# Antibody variants against a Clostridium acyl carrier protein

Target, acyl carrier protein from Clostridium: MIDNNTKIGLKKQIKKYLSELMDVNTEDIMDDVDLTEMGATSMVIIQLYVILQEEYGISLDATVDLYKSISLNEIVENIEKTKIDLEDIVG

Starting antibody Fv, with heavy (HC) and light (LC) chains each numbered sequentially: VH: QVQLVQSGAEVKKPGASVKVSCKASGYNFTTHIINWVRQATGQGLEWMGWIYLYVGKAGYAQKFQGRVTMTRNTSISTAYMELSSLRSEDTAVYYCARFSNSGPDEYMDYWGQGTTVTVSS VL: QSVLTQPPSVSAAPGQKVTISCSGSSSKIGRAPISWYQQLPGTAPKLLIYDNDERPSGIPDRFSGSKSGTSATLGITGLQTGDEADYYCGTLLYGGDFYFVFGGGTKLTVL

Modelled complex:
Amino acid sequence: MIDNNTKIGLKKQIKKYLSELMDVNTEDIMDDVDLTEMGATSMVIIQLYVILQEEYGISLDATVDLYKSISLNEIVENIEKTKIDLEDIVG
Amino acid sequence: QVQLVQSGAEVKKPGASVKVSCKASGYNFTTHIINWVRQATGQGLEWMGWIYLYVGKAGYAQKFQGRVTMTRNTSISTAYMELSSLRSEDTAVYYCARFSNSGPDEYMDYWGQGTTVTVSS
Amino acid sequence: QSVLTQPPSVSAAPGQKVTISCSGSSSKIGRAPISWYQQLPGTAPKLLIYDNDERPSGIPDRFSGSKSGTSATLGITGLQTGDEADYYCGTLLYGGDFYFVFGGGTKLTVL
Repeated sequence: MIDNNTKIGLKKQIKKYLSELMDVNTEDIMDDVDLTEMGATSMVIIQLYVILQEEYGISLDATVDLYKSISLNEIVENIEKTKIDLEDIVG
Repeated sequence: QVQLVQSGAEVKKPGASVKVSCKASGYNFTTHIINWVRQATGQGLEWMGWIYLYVGKAGYAQKFQGRVTMTRNTSISTAYMELSSLRSEDTAVYYCARFSNSGPDEYMDYWGQGTTVTVSS
Repeated sequence: QSVLTQPPSVSAAPGQKVTISCSGSSSKIGRAPISWYQQLPGTAPKLLIYDNDERPSGIPDRFSGSKSGTSATLGITGLQTGDEADYYCGTLLYGGDFYFVFGGGTKLTVL
């Protein structure tokens, strides 16, 4: 289980990527609302997962997540399942 | 007022390389994916690959793997496609096209004007 | 080689209706929405329909799209001579990685 400080930092970083990819303010990115309900598209989700892989080595399966509702909290939960050491991401 | 403006026509010999540029304006360049698509005379559209502009990673169609390189320079909002070991069959018009990233997507909403590449035999 | 099959040509008189089919040959085709592109002679392709049936701003409602399973249809009513063009369907594929595919294209002639 990821500690709460690491989760807060991870959520903050993912919100930053989403706000940049969607061209919206970070305040508009809700933790528990499905990304598609906030206007995120399949290309936004694919690009987020590519960023996570390329920058942090985090590997998530976008093919599963594109066609079901997914929230930021659920993405964080899926990252926890990868069991990657995330302390360097929060830095 | 989204625009994609490509570099001019090229004439190349077999075995050479060509690098086509695609300059974007009117939107936030790094938040989109740029596709490269070619079309030989009298033929259909052929997808070559795309580049994720935020990180600069590309994905290529299997046919072009090993011969194509897609890059970008974010400071000038420009994407590049380089095709090496040219053959006469590579004579085509080369297009850049961006994917939408707002609302429903997975489609190419704006296209460049095309760049004619002629490989003389 | 396209996994999306279109008729190579269709024709109809001005004022009439035509449909252009786009049929997928793989179960993976049915996951993503279909888009349609119009290419007038000597020009770059232009987005005509996205998300199966949506029109971008500036595309008149006589252009319509639909999708059922792995098959899609572009409908054009009230045909005009300016509609003579090549029409391509396209979709995203998922197979280990993501890539895009176009149909083979359909030449529309208005007679």

All structures and effects on binding are computed estimates, and none has been measured.

## Candidate 1

Q: What happens to binding when the starting antibody, our first reference, carries HC Y54T and LC Y94W?

A: Predicted binding deteriorates. In CDR-H2, the shorter threonine hydrogen bonds to target Q47 but gives up target Y17, E20 and I51. In CDR-L3, tryptophan loses target T63 and the hydrogen bond to target Y67. Either mutation could be responsible.

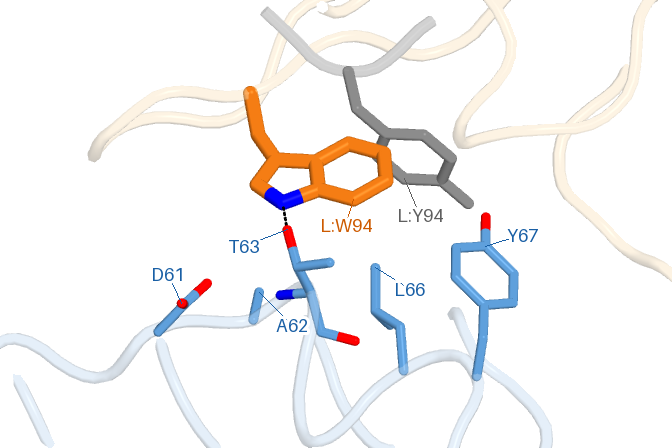
LC Y94W near target T63, L66 and Y67, with the old side chain gray, the new one orange and target residues blue. Each close-up shows one of several predicted models, with close polar atoms joined by dashes; the text goes by what most predictions agree on, which may be fewer bonds.

## Candidate 2

Q: Would swapping the reference for the HC V55Y variant improve binding?

A: No, the prediction is a setback. This CDR-H2 valine rests against target I51 and E54, whereas tyrosine keeps only I51. HC T31 and Y54 also lose contacts, suggesting that the larger ring disturbs its neighbours.

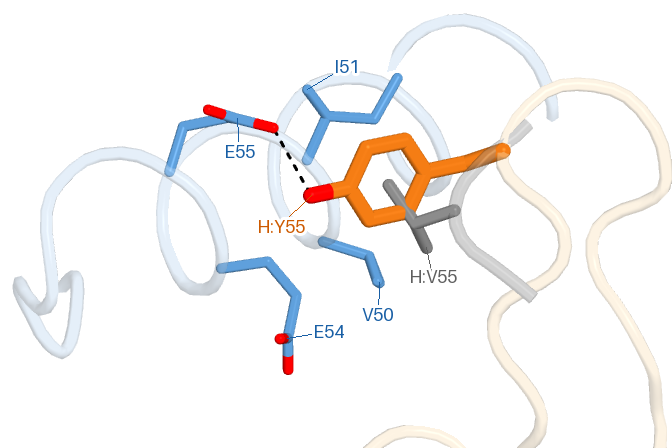
HC V55Y beside target V50, I51, E54 and E55.

## Candidate 3

Q: What would you expect HC G103N and HC P104Y to do to binding strength?

A: They are expected to weaken it. Neither CDR-H3 position engages the target appreciably, before or after, so direct contacts offer no explanation. Replacing glycine and proline may alter the loop's shape.

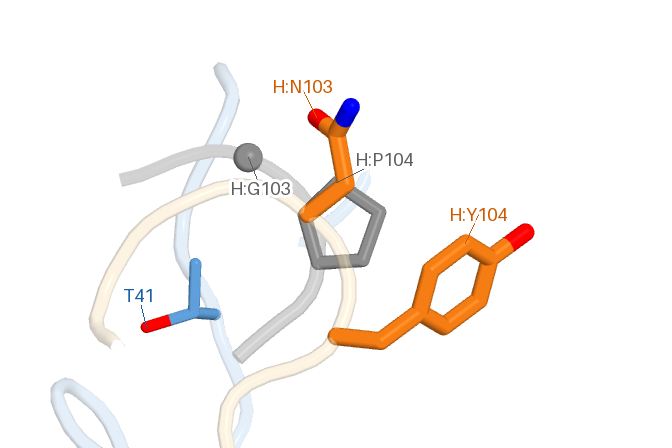
HC G103N and P104Y with target T41.

## Candidate 4

Q: Do HC F99E and LC Y94L improve complementarity at the interface?

A: No, predicted binding worsens sharply. The original rings meet target M43 and the target T63, L66 and Y67 patch, respectively. The variant cannot be placed reliably, so its contacts are unknown. Losing aromatic surface or putting a charge beside methionine could be costly.

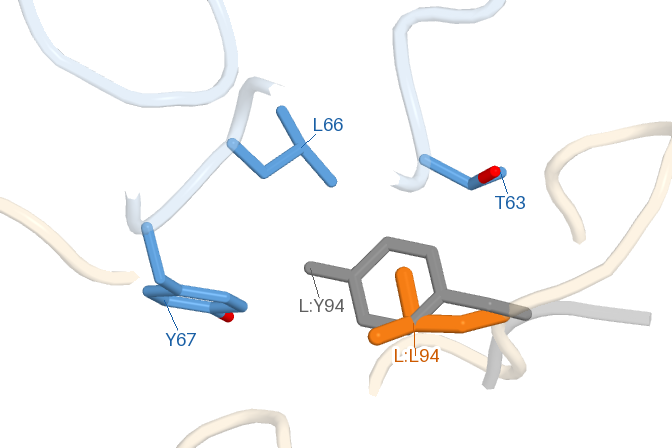
LC Y94L with target T63, L66 and Y67.

## Candidate 5

Q: What happens when the antibody carries HC D105Y and HC E106T?

A: Binding is predicted to deteriorate. These CDR-H3 acids hydrogen bond to target T41, S42, Y67 and the M43 backbone. Their replacements still bond to target S42 and Y67 but lose the rest. Carboxylates plausibly suit this cluster of hydrogen bond donors better.

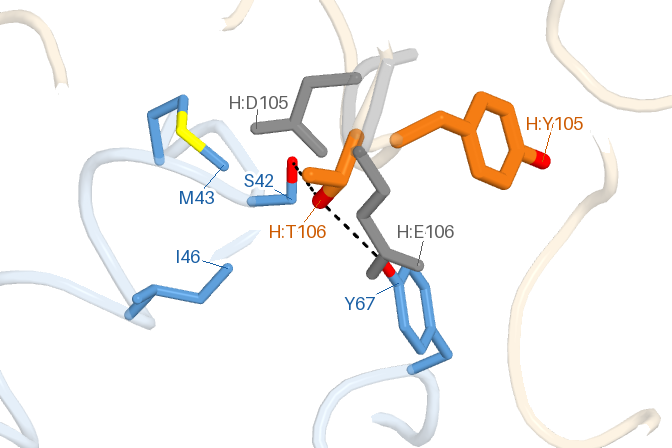
HC D105Y and E106T near target S42, M43 and Y67, with the old binder laid onto the new pose.

## Candidate 6

Q: Would the HC F99Y variant be an improvement on the reference?

A: Yes, it is a predicted improvement and becomes the reference. Both rings lie against target M43 from CDR-H3. Tyrosine preserves the aromatic pairing with methionine and adds a hydroxyl, but no new contact explains the gain.

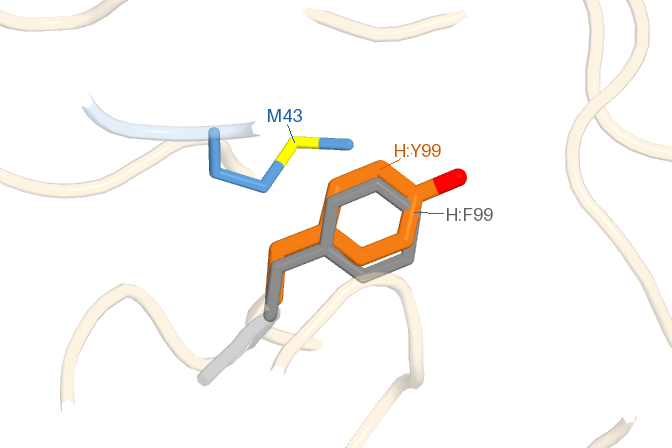
HC F99Y beside target M43.

## Candidate 7

Q: What, if anything, should HC N101F and LC R31W do to binding strength?

A: They are predicted to weaken it greatly. In CDR-H3, phenylalanine trades asparagine's hydrogen bond to the target L21 backbone for packing against target M43, while HC D105 loses its hold on target T41. In CDR-L1, tryptophan meets target Y67 as arginine does. The two effects cannot be separated.

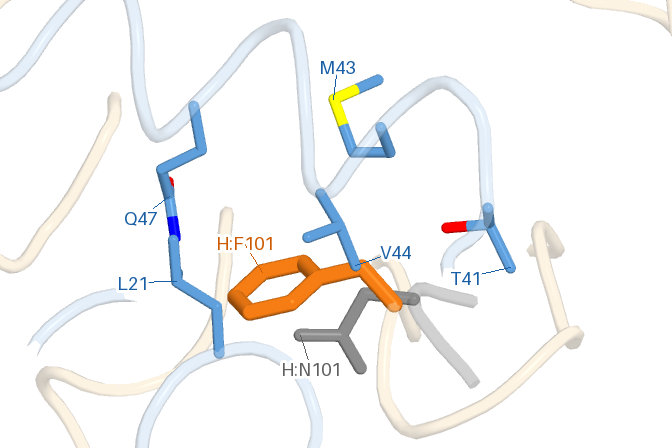
HC N101F among target L21, T41, M43, V44 and Q47.

## Candidate 8

Q: Do HC I33Y and HC Y52F improve the fit to the target?

A: No, modelled binding is much worse. The CDR-H1 tyrosine keeps target Q47 and adds M43, while the CDR-H2 phenylalanine exchanges target I46 for I51. HC E106 stops packing against target S42 and M43. Extra bulk at HC position 33 may crowd this region.

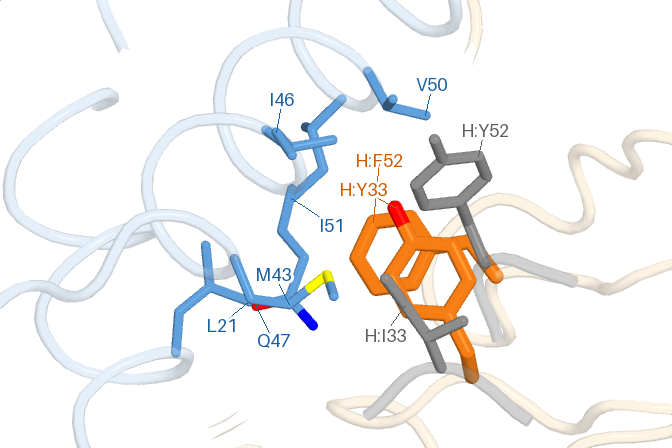
HC I33Y and Y52F near target M43, I46, Q47, V50 and I51.

## Candidate 9

Q: How does binding respond to HC S100F and HC G103A?

A: It deteriorates severely in the prediction. The original small CDR-H3 residues only graze target M43 and T41, respectively, and no dependable arrangement emerges for the variant. The loop may need their compactness or flexibility.

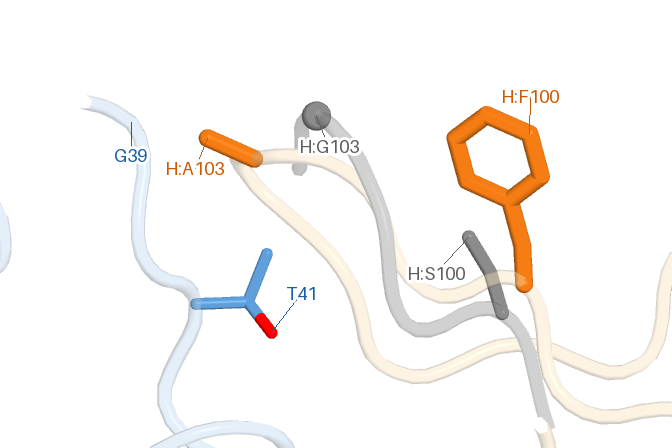
HC S100F and G103A with target G39 and T41.

## Candidate 10

Q: Would replacing the reference with the HC Y54R variant help?

A: No, it is a computed setback. Arginine retains tyrosine's packing against target Y17 and I51 and forms salt bridges with target E20 and E55. These attractive contacts leave the result unexplained. Perhaps exposed ion pairs do not compensate for losing a rigid ring.

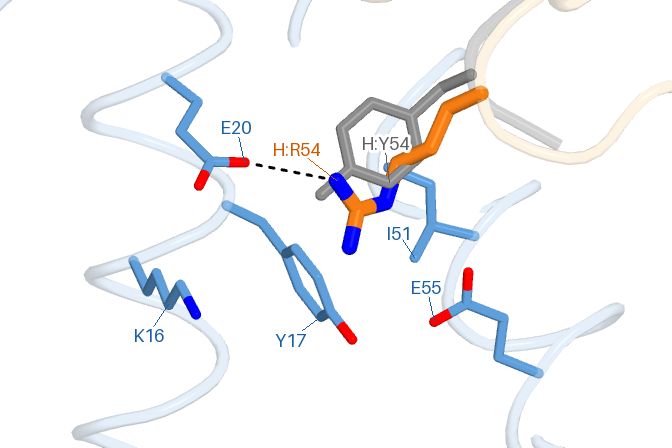
HC Y54R among target Y17, E20, I51 and E55.

## Candidate 11

Q: What would you expect HC Y54K to do to binding strength?

A: A large weakening is expected. Lysine touches target E20 but loses tyrosine's hydrogen bond to it, along with the packing against target Y17 and I51, and the antibody shifts. Despite the nearby acids, this site appears to prefer tyrosine to a flexible positive side chain.

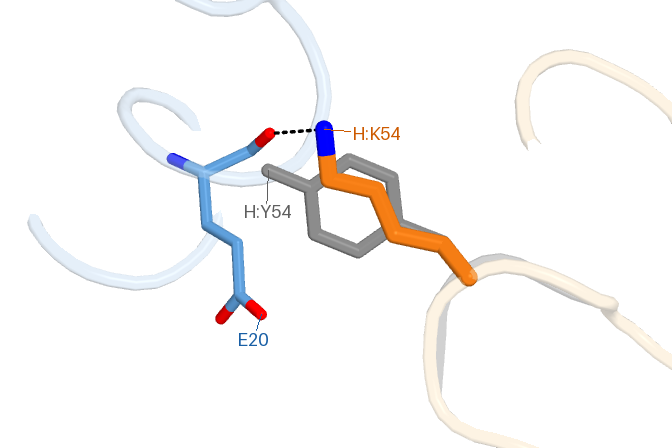
HC Y54K near target E20, with the old binder laid onto the new pose.

## Candidate 12

Q: Does LC R31D improve complementarity with the target?

A: No, predicted binding is about unchanged, and the reference stays. Arginine leans on target Y67, which aspartate hardly reaches, so neither that contact nor the positive charge seems essential. HC D105 loses the same contacts as in candidate 7, suggesting that those losses alone do not explain that setback.

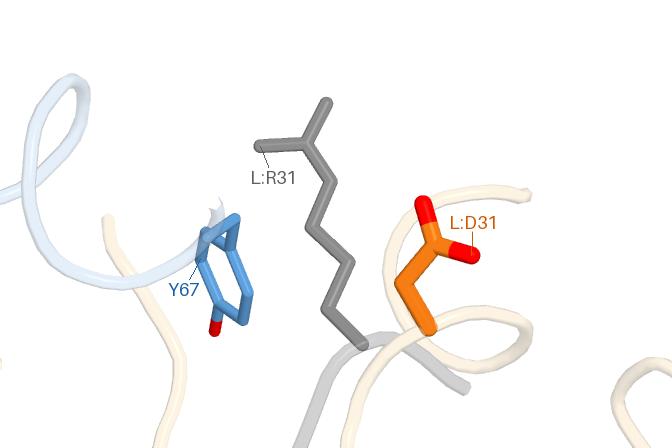
LC R31D beside target Y67.

## Candidate 13

Q: What happens to binding with HC I33L and LC R31W?

A: Predicted binding falls steeply, although both residues gain contacts. Leucine adds target M43, and tryptophan adds target L66 and a hydrogen bond to Y67. Meanwhile, HC T31 loses target L21, and HC E106 loses packing against target S42 and M43. Either mutation might unsettle the surrounding fit.

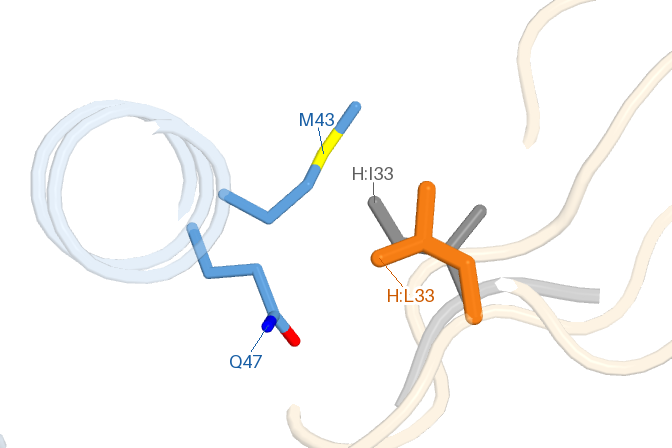
HC I33L near target M43 and Q47.

## Candidate 14

Q: Would swapping the reference for the variant with HC Y52F and HC Y107A improve binding?

A: Yes, an improvement is predicted, and both mutations join the reference. Phenylalanine keeps target V50 but loses I46 and Q47 in this model. HC position 107, in CDR-H3, has no consistent target contact either way, while HC N101 gains target V44. Alanine may let the loop settle differently, but neither mutation can be credited alone.

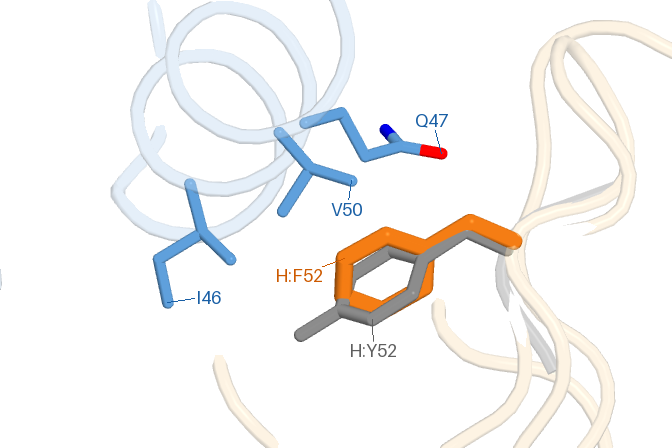
HC Y52F beside target I46, Q47 and V50.

## Candidate 15

Q: What effect, if any, should LC F98Y have on binding strength?

A: It is expected to strengthen binding and is carried forward. Either CDR-L3 ring covers target I46 and L66. HC W50 gains packing against target I46 and HC E106 against target Y67, while LC Y94 loses target L66 and Y67. The benefit may come from this rearrangement, since the added hydroxyl shows no bond to the target.

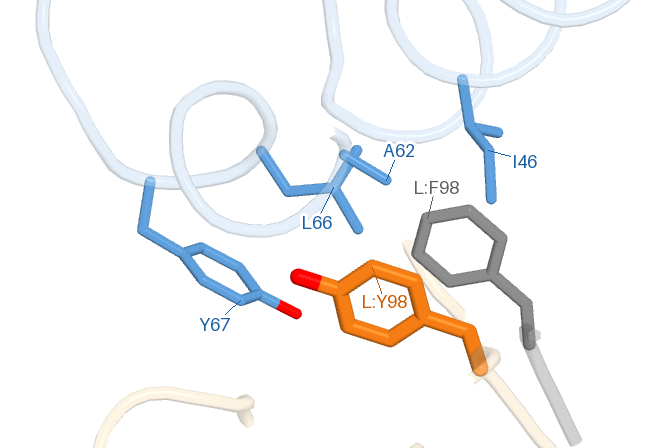
LC F98Y among target I46, A62, L66 and Y67.

## Candidate 16

Q: Do HC V55I and HC Y99R make the interface more complementary?

A: No, computed binding worsens greatly. Isoleucine keeps target I51 but loses E54 and E55. Arginine still meets target M43 and adds a hydrogen bond to S42, yet the antibody shifts. Extra bulk at HC 55 or a charge replacing the ring at HC 99 could be responsible, echoing candidates 2 and 4.

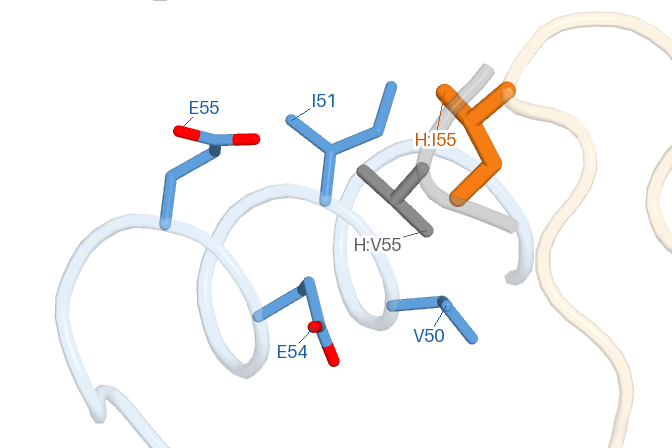
HC V55I beside target V50, I51, E54 and E55.

## The final design

Candidate 15 ranks best, with predicted binding far better than the start. It carries HC Y52F, HC F99Y, HC Y107A and LC F98Y.

Final sequence: VH: QVQLVQSGAEVKKPGASVKVSCKASGYNFTTHIINWVRQATGQGLEWMGWIFLYVGKAGYAQKFQGRVTMTRNTSISTAYMELSSLRSEDTAVYYCARYSNSGPDEAMDYWGQGTTVTVSS VL: QSVLTQPPSVSAAPGQKVTISCSGSSSKIGRAPISWYQQLPGTAPKLLIYDNDERPSGIPDRFSGSKSGTSATLGITGLQTGDEADYYCGTLLYGGDYYFVFGGGTKLTVL

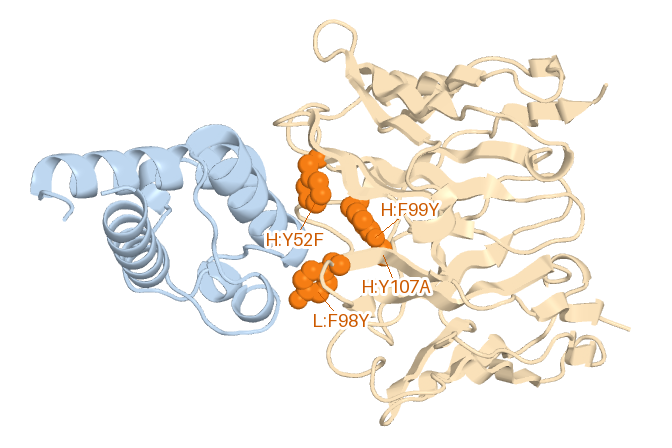
The final complex, with the target pale blue, the antibody pale orange and side chains that differ from the start as orange spheres.

## What this target wants

The predictions favor aromatic rings against the target's nonpolar surface. Tyrosine outperforms phenylalanine at HC 99, against target M43, and at LC 98, against target I46 and L66. HC Y54 combines packing against target Y17 and I51 with a hydrogen bond to E20. In the final model, HC F52 covers target I46, Q47 and V50, and LC Y94 touches target T63.

Polar partners surround these rings. The favored design keeps the acids HC D105 and E106 around target T41, S42, M43 and Y67, HC N101 bonded to target Q47 and the L21 backbone, and HC K57 paired with target E54.

The predictions argue against positive residues at HC 54 and a large ring in place of HC V55. On the weaker evidence of paired mutations, they also discourage charge at HC 99, tryptophan at LC 31, and replacing HC I33, S100, G103, P104 or LC Y94. Added contacts alone are a poor guide, and modest changes that preserve the contacting rings tend to fare best.